# Mutating a minibinder against heme-degrading monooxygenase HmoA

The target is the heme-degrading monooxygenase HmoA from Bradyrhizobium.

Target sequence: MIDDNAREQRSGWRRNNTDRDFELYSGDGFQPASDIGSTEDCNMIGEVIVVGDLKLRENAALDEYNRLGERMYDIVSRLPGFLSVKSFKAEDGEELTLFRFASEEALEAWRNHPDHVKTMKRGHAEFYASGFLQICKVIREVGPFEHA

Starting binder sequence: MTLEEAKALAREDRYSSALVALLLRSGDPEGLDLAFEYAYYPLGSDSELDYFMRKEGFTPEEREELKRMFRAYRARMRAAQ

Predicted starting complex, target first:
Amino acid sequence: MIDDNAREQRSGWRRNNTDRDFELYSGDGFQPASDIGSTEDCNMIGEVIVVGDLKLRENAALDEYNRLGERMYDIVSRLPGFLSVKSFKAEDGEELTLFRFASEEALEAWRNHPDHVKTMKRGHAEFYASGFLQICKVIREVGPFEHA
Amino acid sequence: MTLEEAKALAREDRYSSALVALLLRSGDPEGLDLAFEYAYYPLGSDSELDYFMRKEGFTPEEREELKRMFRAYRARMRAAQ
């Protein structure tokens, strides 16, 4: 019975894959991804995924950009309904960042956060050359699978 | 909330869904520009403004007109240096 929680840990990127110190399974009492008070694991339906590809200008001030990014992560990761964020780099060099929120309302709270609004205005004015965001709602989930 | 209160909050980057909807329905040139500034984040796309307007119950005719105005707003922002 030692591994009864292995299923929750297997979906870790979605629920505890932030590279910040979320301590989803620590002794701090912090609760993992089902913290939205939802009833059970089939509740990924209705979660919101933001797929982002924001490319910097050639001469962007990277140190300032990264500092703002760290500040934004500290804010978003503490908002109710934030689930995770992770960036991926494909073998062809494409980078995508995926945010997961428990609901559209959680995403809206982030979208409207005053510090985020101000910082995204700076991004548009000073840092981004091009990009897109796609806002997706999970309409169906298959899995998580567990074999043996 | 009055139009002038909504515009004051928007000038301070204090947006909410109710505030943006009020500004978009106001017919006020400054109010519209403030709402368009909100939609200009993150990258100024028609689809974000359209999604917001669908959620807030704007008619298809209102949405098409406001998107046209938003495209004009973006053109002004690009031309302003």

All structures and binding outcomes here are computed predictions, and none has been checked by experiment.

1. The starting binder is the first template, and p.Asp13Tyr changes a loop aspartate that lies against target Val117 and Lys118 and forms a salt bridge with Lys121. In silico, the mutation should lower affinity for the target. The variant cannot be placed reliably, so its contacts are unknown; the aromatic ring may be too bulky here.

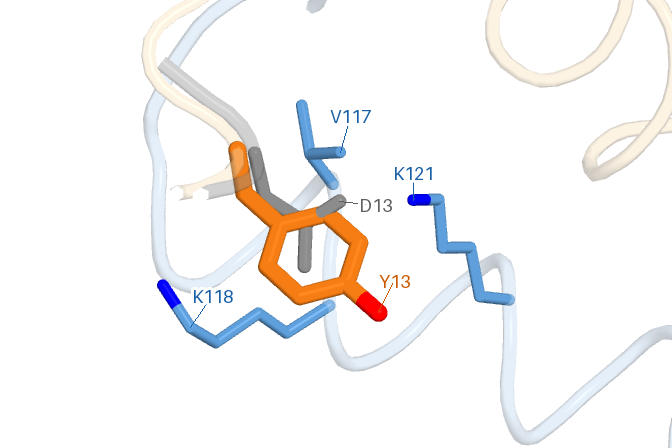
The p.Asp13Tyr variant laid onto the template's pose, with the old side chain gray, the new one orange, and target Val117, Lys118 and Lys121 blue. Only one of the repeated predictions is pictured each time, with dashes for its possible hydrogen bonds; the discussion ignores those that don't recur across predictions.

2. In binder helix 3, p.Pro42Met replaces a proline resting on target Leu133. What it does, basically, is boost predicted binding greatly, and this variant becomes the template. The pose shifts, and Met42 sits against target Arg111, His116, Val117 and Met120. Binder Leu43 leaves target Leu54 and Phe132 for Arg111, binder Tyr38 stops packing against that arginine, and binder Tyr51 settles against target Glu104. A flexible, nonpolar side chain probably fits this helical patch well enough to anchor the new pose.

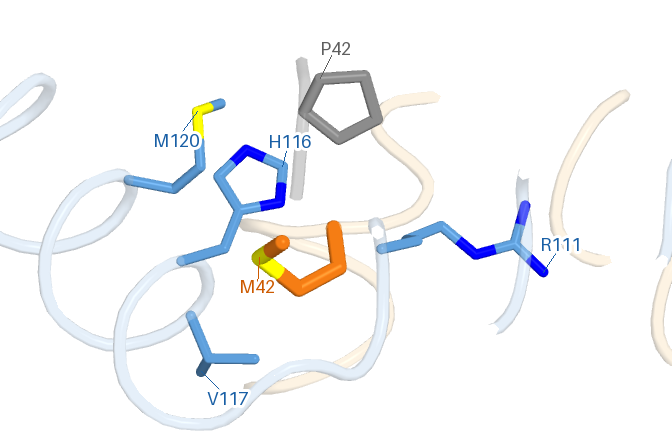
The p.Pro42Met site, with the old binder laid onto the new pose beside target Arg111, His116, Val117 and Met120.

3. The pair p.Tyr38Gln and p.Met42Tyr changes that methionine and a helix 3 tyrosine hydrogen-bonded to target Arg111 and Asn112. With both installed, the binder is predicted to be far inferior to the template. No dependable pose emerges. Glutamine may fall short of the old partners, or a rigid ring may not fit at 42, but the effects cannot be separated.

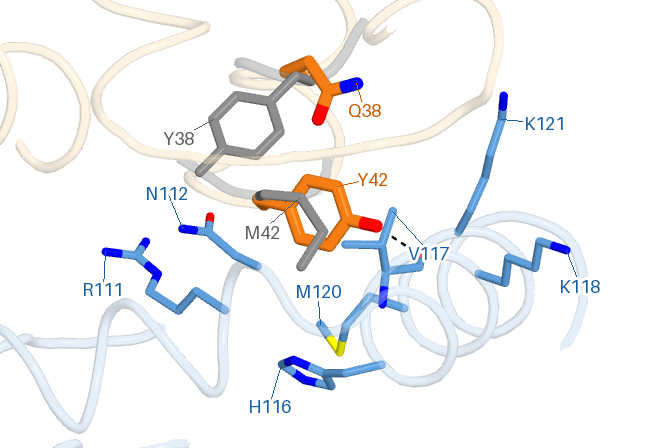
Mutations p.Tyr38Gln and p.Met42Tyr, with target residues including Arg111, Asn112, His116, Val117 and Met120.

4. Next, p.Ser16Ala alters a loop serine that grazes target Asn112, and p.Tyr41Glu a helix 3 tyrosine lying against target Lys121 and His124. This variant is expected to bind far less tightly than the template. Its position on the target is uncertain. Losing the ring's packing is a plausible cause, although the serine change may contribute.

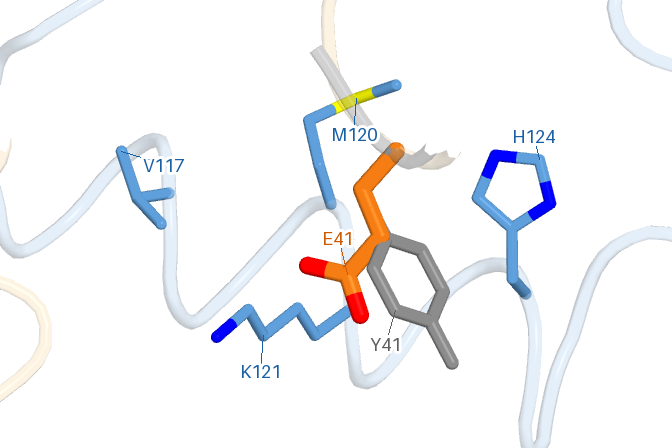
The p.Tyr41Glu site, with the variant laid onto the template's pose near target Val117, Met120, Lys121 and His124.

5. The mutation p.Asp13Val replaces the loop aspartate, which in this template touches target Val117 and Lys118 and pairs with Lys121. Predicted binding stays about where it was, and the template is kept. Valine gives up the salt bridge and contacts target Pro114, Val117 and Lys118, so compact nonpolar packing seems to make up for the lost charge pair.

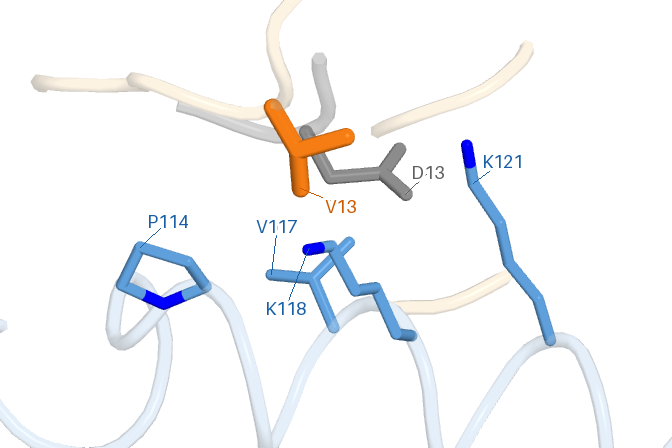
Mutation p.Asp13Val beside target Pro114, Val117, Lys118 and Lys121.

6. In binder helix 5, p.Arg63Ala trims an arginine that has no lasting contact with the target. In silico, this should leave affinity essentially unaltered, and the mutation is not carried forward. Alanine finds no partner either, as suits a position outside the interface.

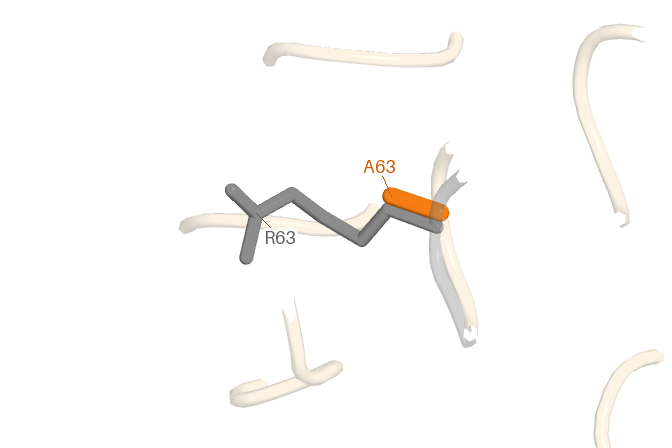
Mutation p.Arg63Ala, with no target residue near enough to draw.

7. With p.Glu37Tyr, a ring replaces the helix 3 glutamate that lies along target Lys121 and forms a salt bridge with it. The effect, basically, is to reduce modelled binding sharply. No convincing complex is found. Tyrosine cannot balance the lysine's positive charge, which suggests that the acid matters here.

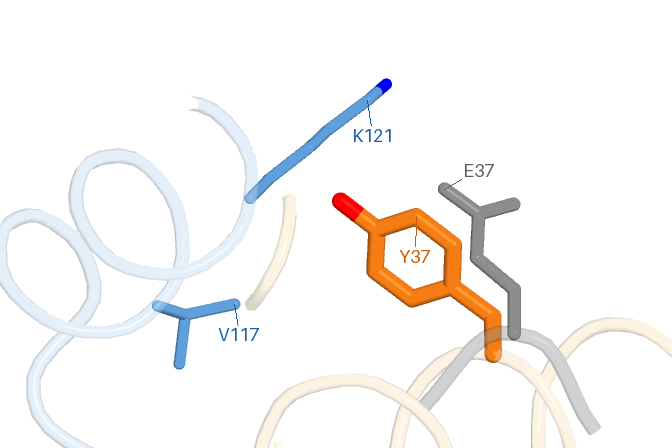
Mutation p.Glu37Tyr beside target Val117 and Lys121.

8. The mutation p.Met42Asn puts a short amide where methionine meets target Arg111, His116, Val117 and Met120. With it installed, the design is expected to prove a much poorer binder. The pose shifts, and Asn42 makes only a backbone hydrogen bond to target Arg111. Target Glu108 gains a hydrogen bond from binder Ser17 but loses its salt bridge to binder Lys55. Asparagine is probably too short and polar to cover the methionine's patch.

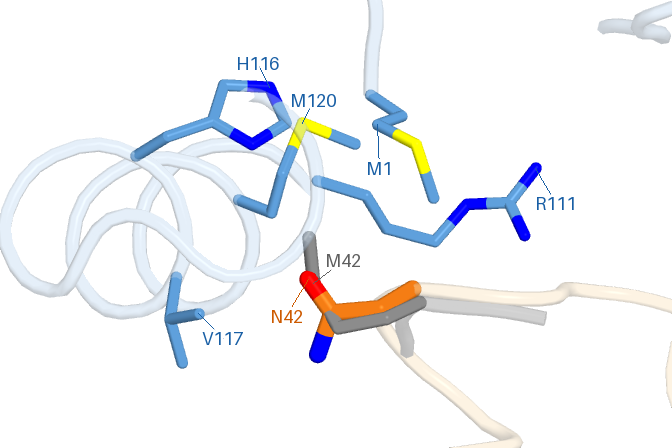
Mutation p.Met42Asn with target Met1, Arg111, His116, Val117 and Met120.

9. In binder helix 4, p.Tyr51Phe and p.Lys55Arg change a tyrosine that packs against and hydrogen-bonds to target Glu104, and a lysine bridging target Glu104 and Glu108. The variant is predicted to bind less tightly than the template. Arg55 keeps the salt bridges, while Phe51 keeps the packing without the hydrogen bond. The missing hydroxyl is the visible difference, though the bulkier arginine could share the blame.

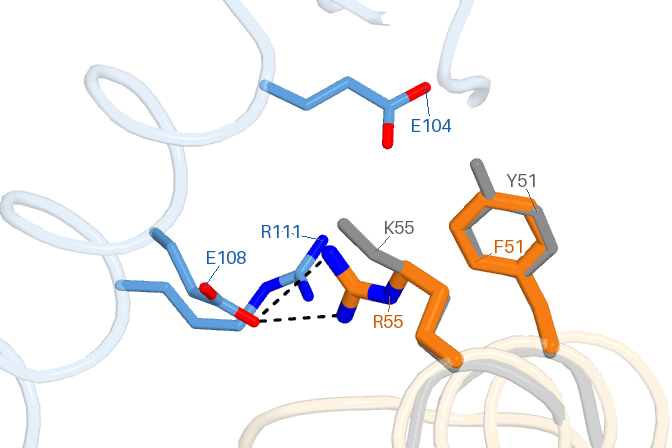
Mutations p.Tyr51Phe and p.Lys55Arg near target Glu104, Glu108 and Arg111.

10. Here p.Leu43Met changes the helix 3 leucine resting on target Arg111, and p.Lys55Asp reverses the charge facing target Glu104 and Glu108. Computed binding goes down steeply. Met43 only brushes the arginine, and Asp55 has no stable partner. Binder Tyr38 and Tyr51 lose their packing, although Met42 gains a backbone hydrogen bond to target Arg111. An acid facing acids is probably unfavorable, but its effect is not isolated.

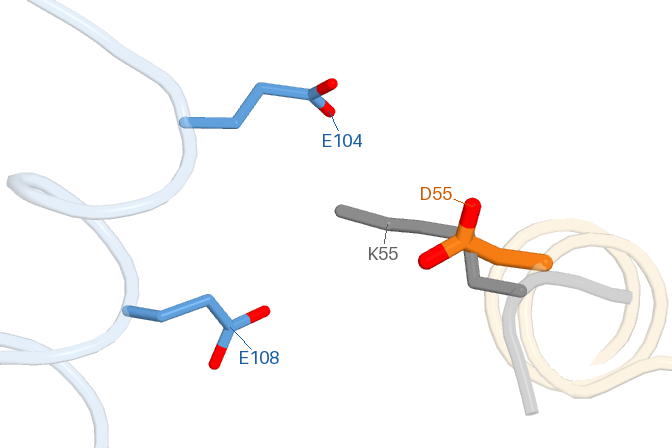
Mutation p.Lys55Asp with target Glu104 and Glu108.

11. The mutation p.Asp13Gly removes the loop side chain that contacts target Val117, Lys118 and Lys121. In silico, it should lower affinity. Glycine merely skims target Pro114 and Val117. Unlike valine, it offers little packing in exchange for the salt bridge, which probably explains the difference.

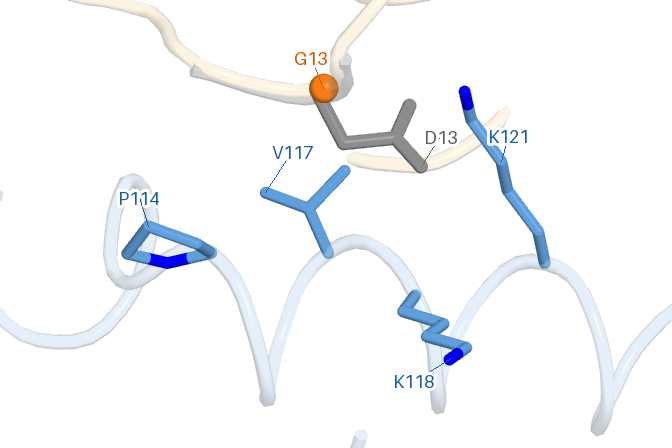
Mutation p.Asp13Gly beside target Pro114, Val117, Lys118 and Lys121.

12. In the loop after binder helix 3, p.Gly44Ser changes a glycine with no persistent target contact. What this does is reduce predicted binding. Serine does not engage the target either, so the contacts do not explain the result. The loop may need a backbone conformation that glycine adopts more easily.

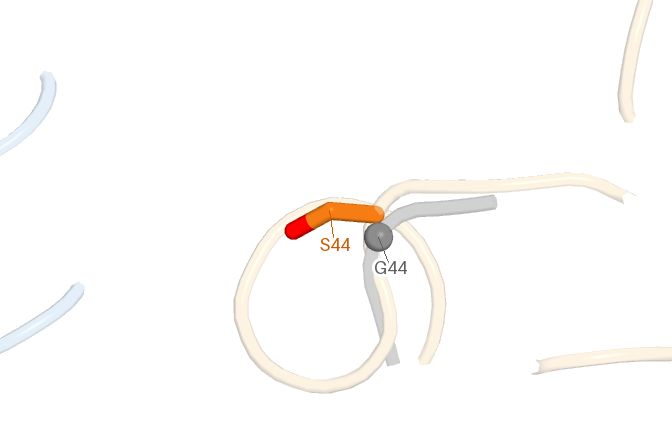
Mutation p.Gly44Ser, with no target residue within drawing range.

13. Together, p.Glu37Trp and p.Met42Trp replace the glutamate paired with target Lys121 and the methionine against target Arg111, His116, Val117 and Met120. With these installed, the binder is modelled as far inferior, and it has no trustworthy pose. Both the lost charge and crowding by the large indole rings could be responsible.

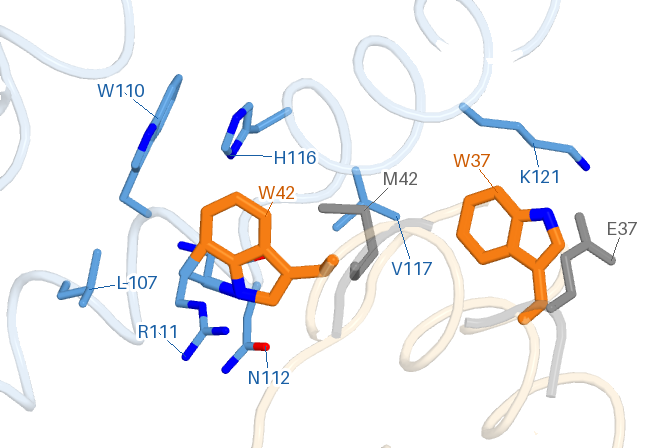
Mutations p.Glu37Trp and p.Met42Trp, with target residues including Trp110, Arg111, His116, Val117 and Lys121.

14. On its own, p.Met42Glu puts an acid in place of the methionine touching target Arg111, His116, Val117 and Met120. The variant is expected to bind much less tightly than the template, and it cannot be positioned with confidence. Glutamate has roughly the reach of methionine, but burying its charge against valine and methionine probably costs more than the nearby arginine repays.

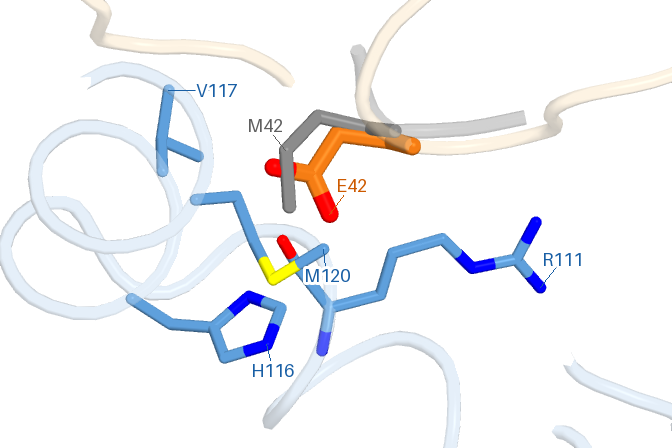
Mutation p.Met42Glu among target Arg111, His116, Val117 and Met120.

15. The pair p.Tyr15Phe and p.Ser17Asp changes a loop tyrosine lying on target Val117 and a helix 2 serine in glancing contact with target Glu108 and Asn112. Predicted binding goes up, and this variant becomes the template. Phe15 stays on Val117, while Asp17 forms a salt bridge with target Arg111 and a hydrogen bond to Asn112. It also presses against the like-charged target Glu108, which loses its salt bridge to binder Lys55. The new polar contacts plausibly outweigh those costs, though neither mutation is tested alone.

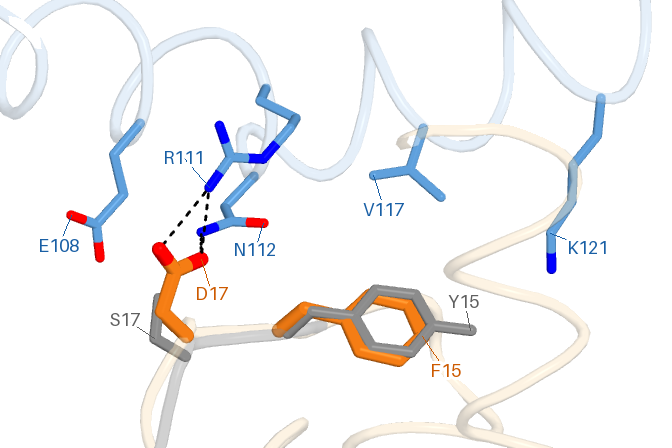
Mutations p.Tyr15Phe and p.Ser17Asp with target Glu108, Arg111, Asn112, Val117 and Lys121.

16. On this template, p.Asp13Ile and p.Asp17Glu replace the aspartates paired with target Lys121 and Arg111, respectively. In silico, they should lower affinity. Ile13 contacts target Pro114, Val117 and Lys118, and Glu17 still hydrogen-bonds to target Asn112 and lies against Glu108, but neither keeps its salt bridge. Binder Phe15 and Glu37 lose packing, while binder Lys55 regains target Glu108. Since valine is tolerated at 13, the longer acid may be at fault, although isoleucine could also disturb the loop.

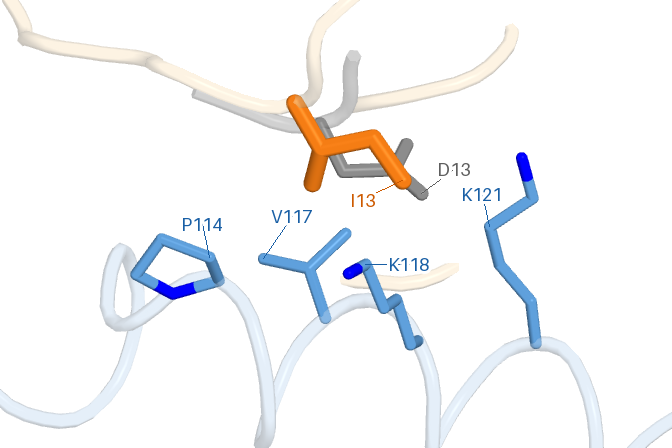
Mutation p.Asp13Ile beside target Pro114, Val117, Lys118 and Lys121.

17. The mutation p.Glu37Tyr now comes on the updated template, where the glutamate still pairs with target Lys121. What it does, basically, is cut predicted binding severely. Tyr37 lies against the lysine without a salt bridge, and binder Asp13 loses its own bridge to that residue. Packing alone apparently cannot replace charge pairing at position 37.

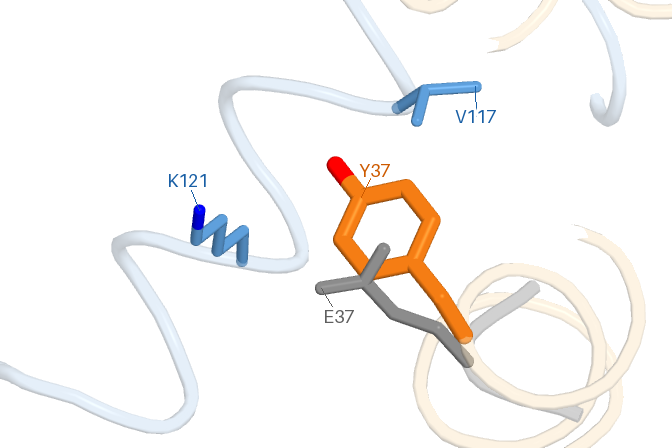
Mutation p.Glu37Tyr with target Val117 and Lys121.

The best design overall is variant 15, which carries p.Tyr15Phe, p.Ser17Asp and p.Pro42Met. It is predicted to bind far better than the starting binder, through a confidently modelled interface.

Final binder sequence: MTLEEAKALAREDRFSDALVALLLRSGDPEGLDLAFEYAYYMLGSDSELDYFMRKEGFTPEEREELKRMFRAYRARMRAAQ

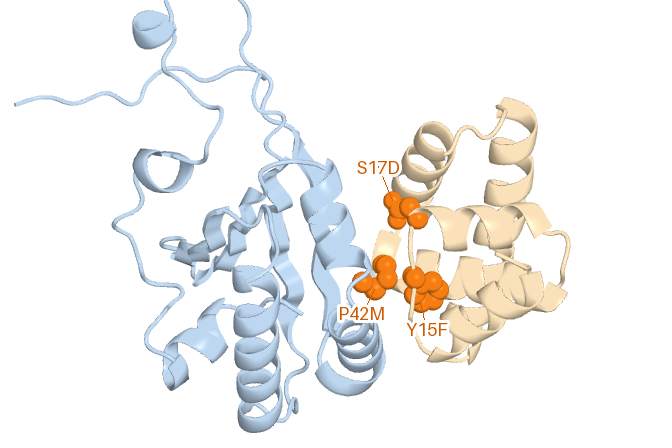
The whole final complex, with the target pale blue, the binder pale orange, and side chains that differ from the start as orange spheres.

Above all, the predictions favor a flexible, nonpolar side chain at binder position 42, with methionine covering target Arg111, His116, Val117 and Met120. Around it they favor complementary charges: Glu37 against target Lys121, Asp17 against target Arg111, and Lys55 against target Glu104. Position 13 accepts either aspartate for its salt bridge or valine for its packing. Binder Phe15, Tyr41 and Leu43 add packing, while Tyr38 hydrogen-bonds to target Arg111 and Asn112, and Tyr51 to target Glu104. Among these positions, only 13, 37 and 42 are tested singly, so the other preferences are less certain.

The predictions argue against a short polar or acidic residue at 42, an aromatic ring at 37, tyrosine or glycine at 13, and serine in place of Gly44. More tentatively, the paired mutations warn against rings at 42, acids at 41 or 55, a longer acid at 17, and giving up the tyrosines at 38 and 51.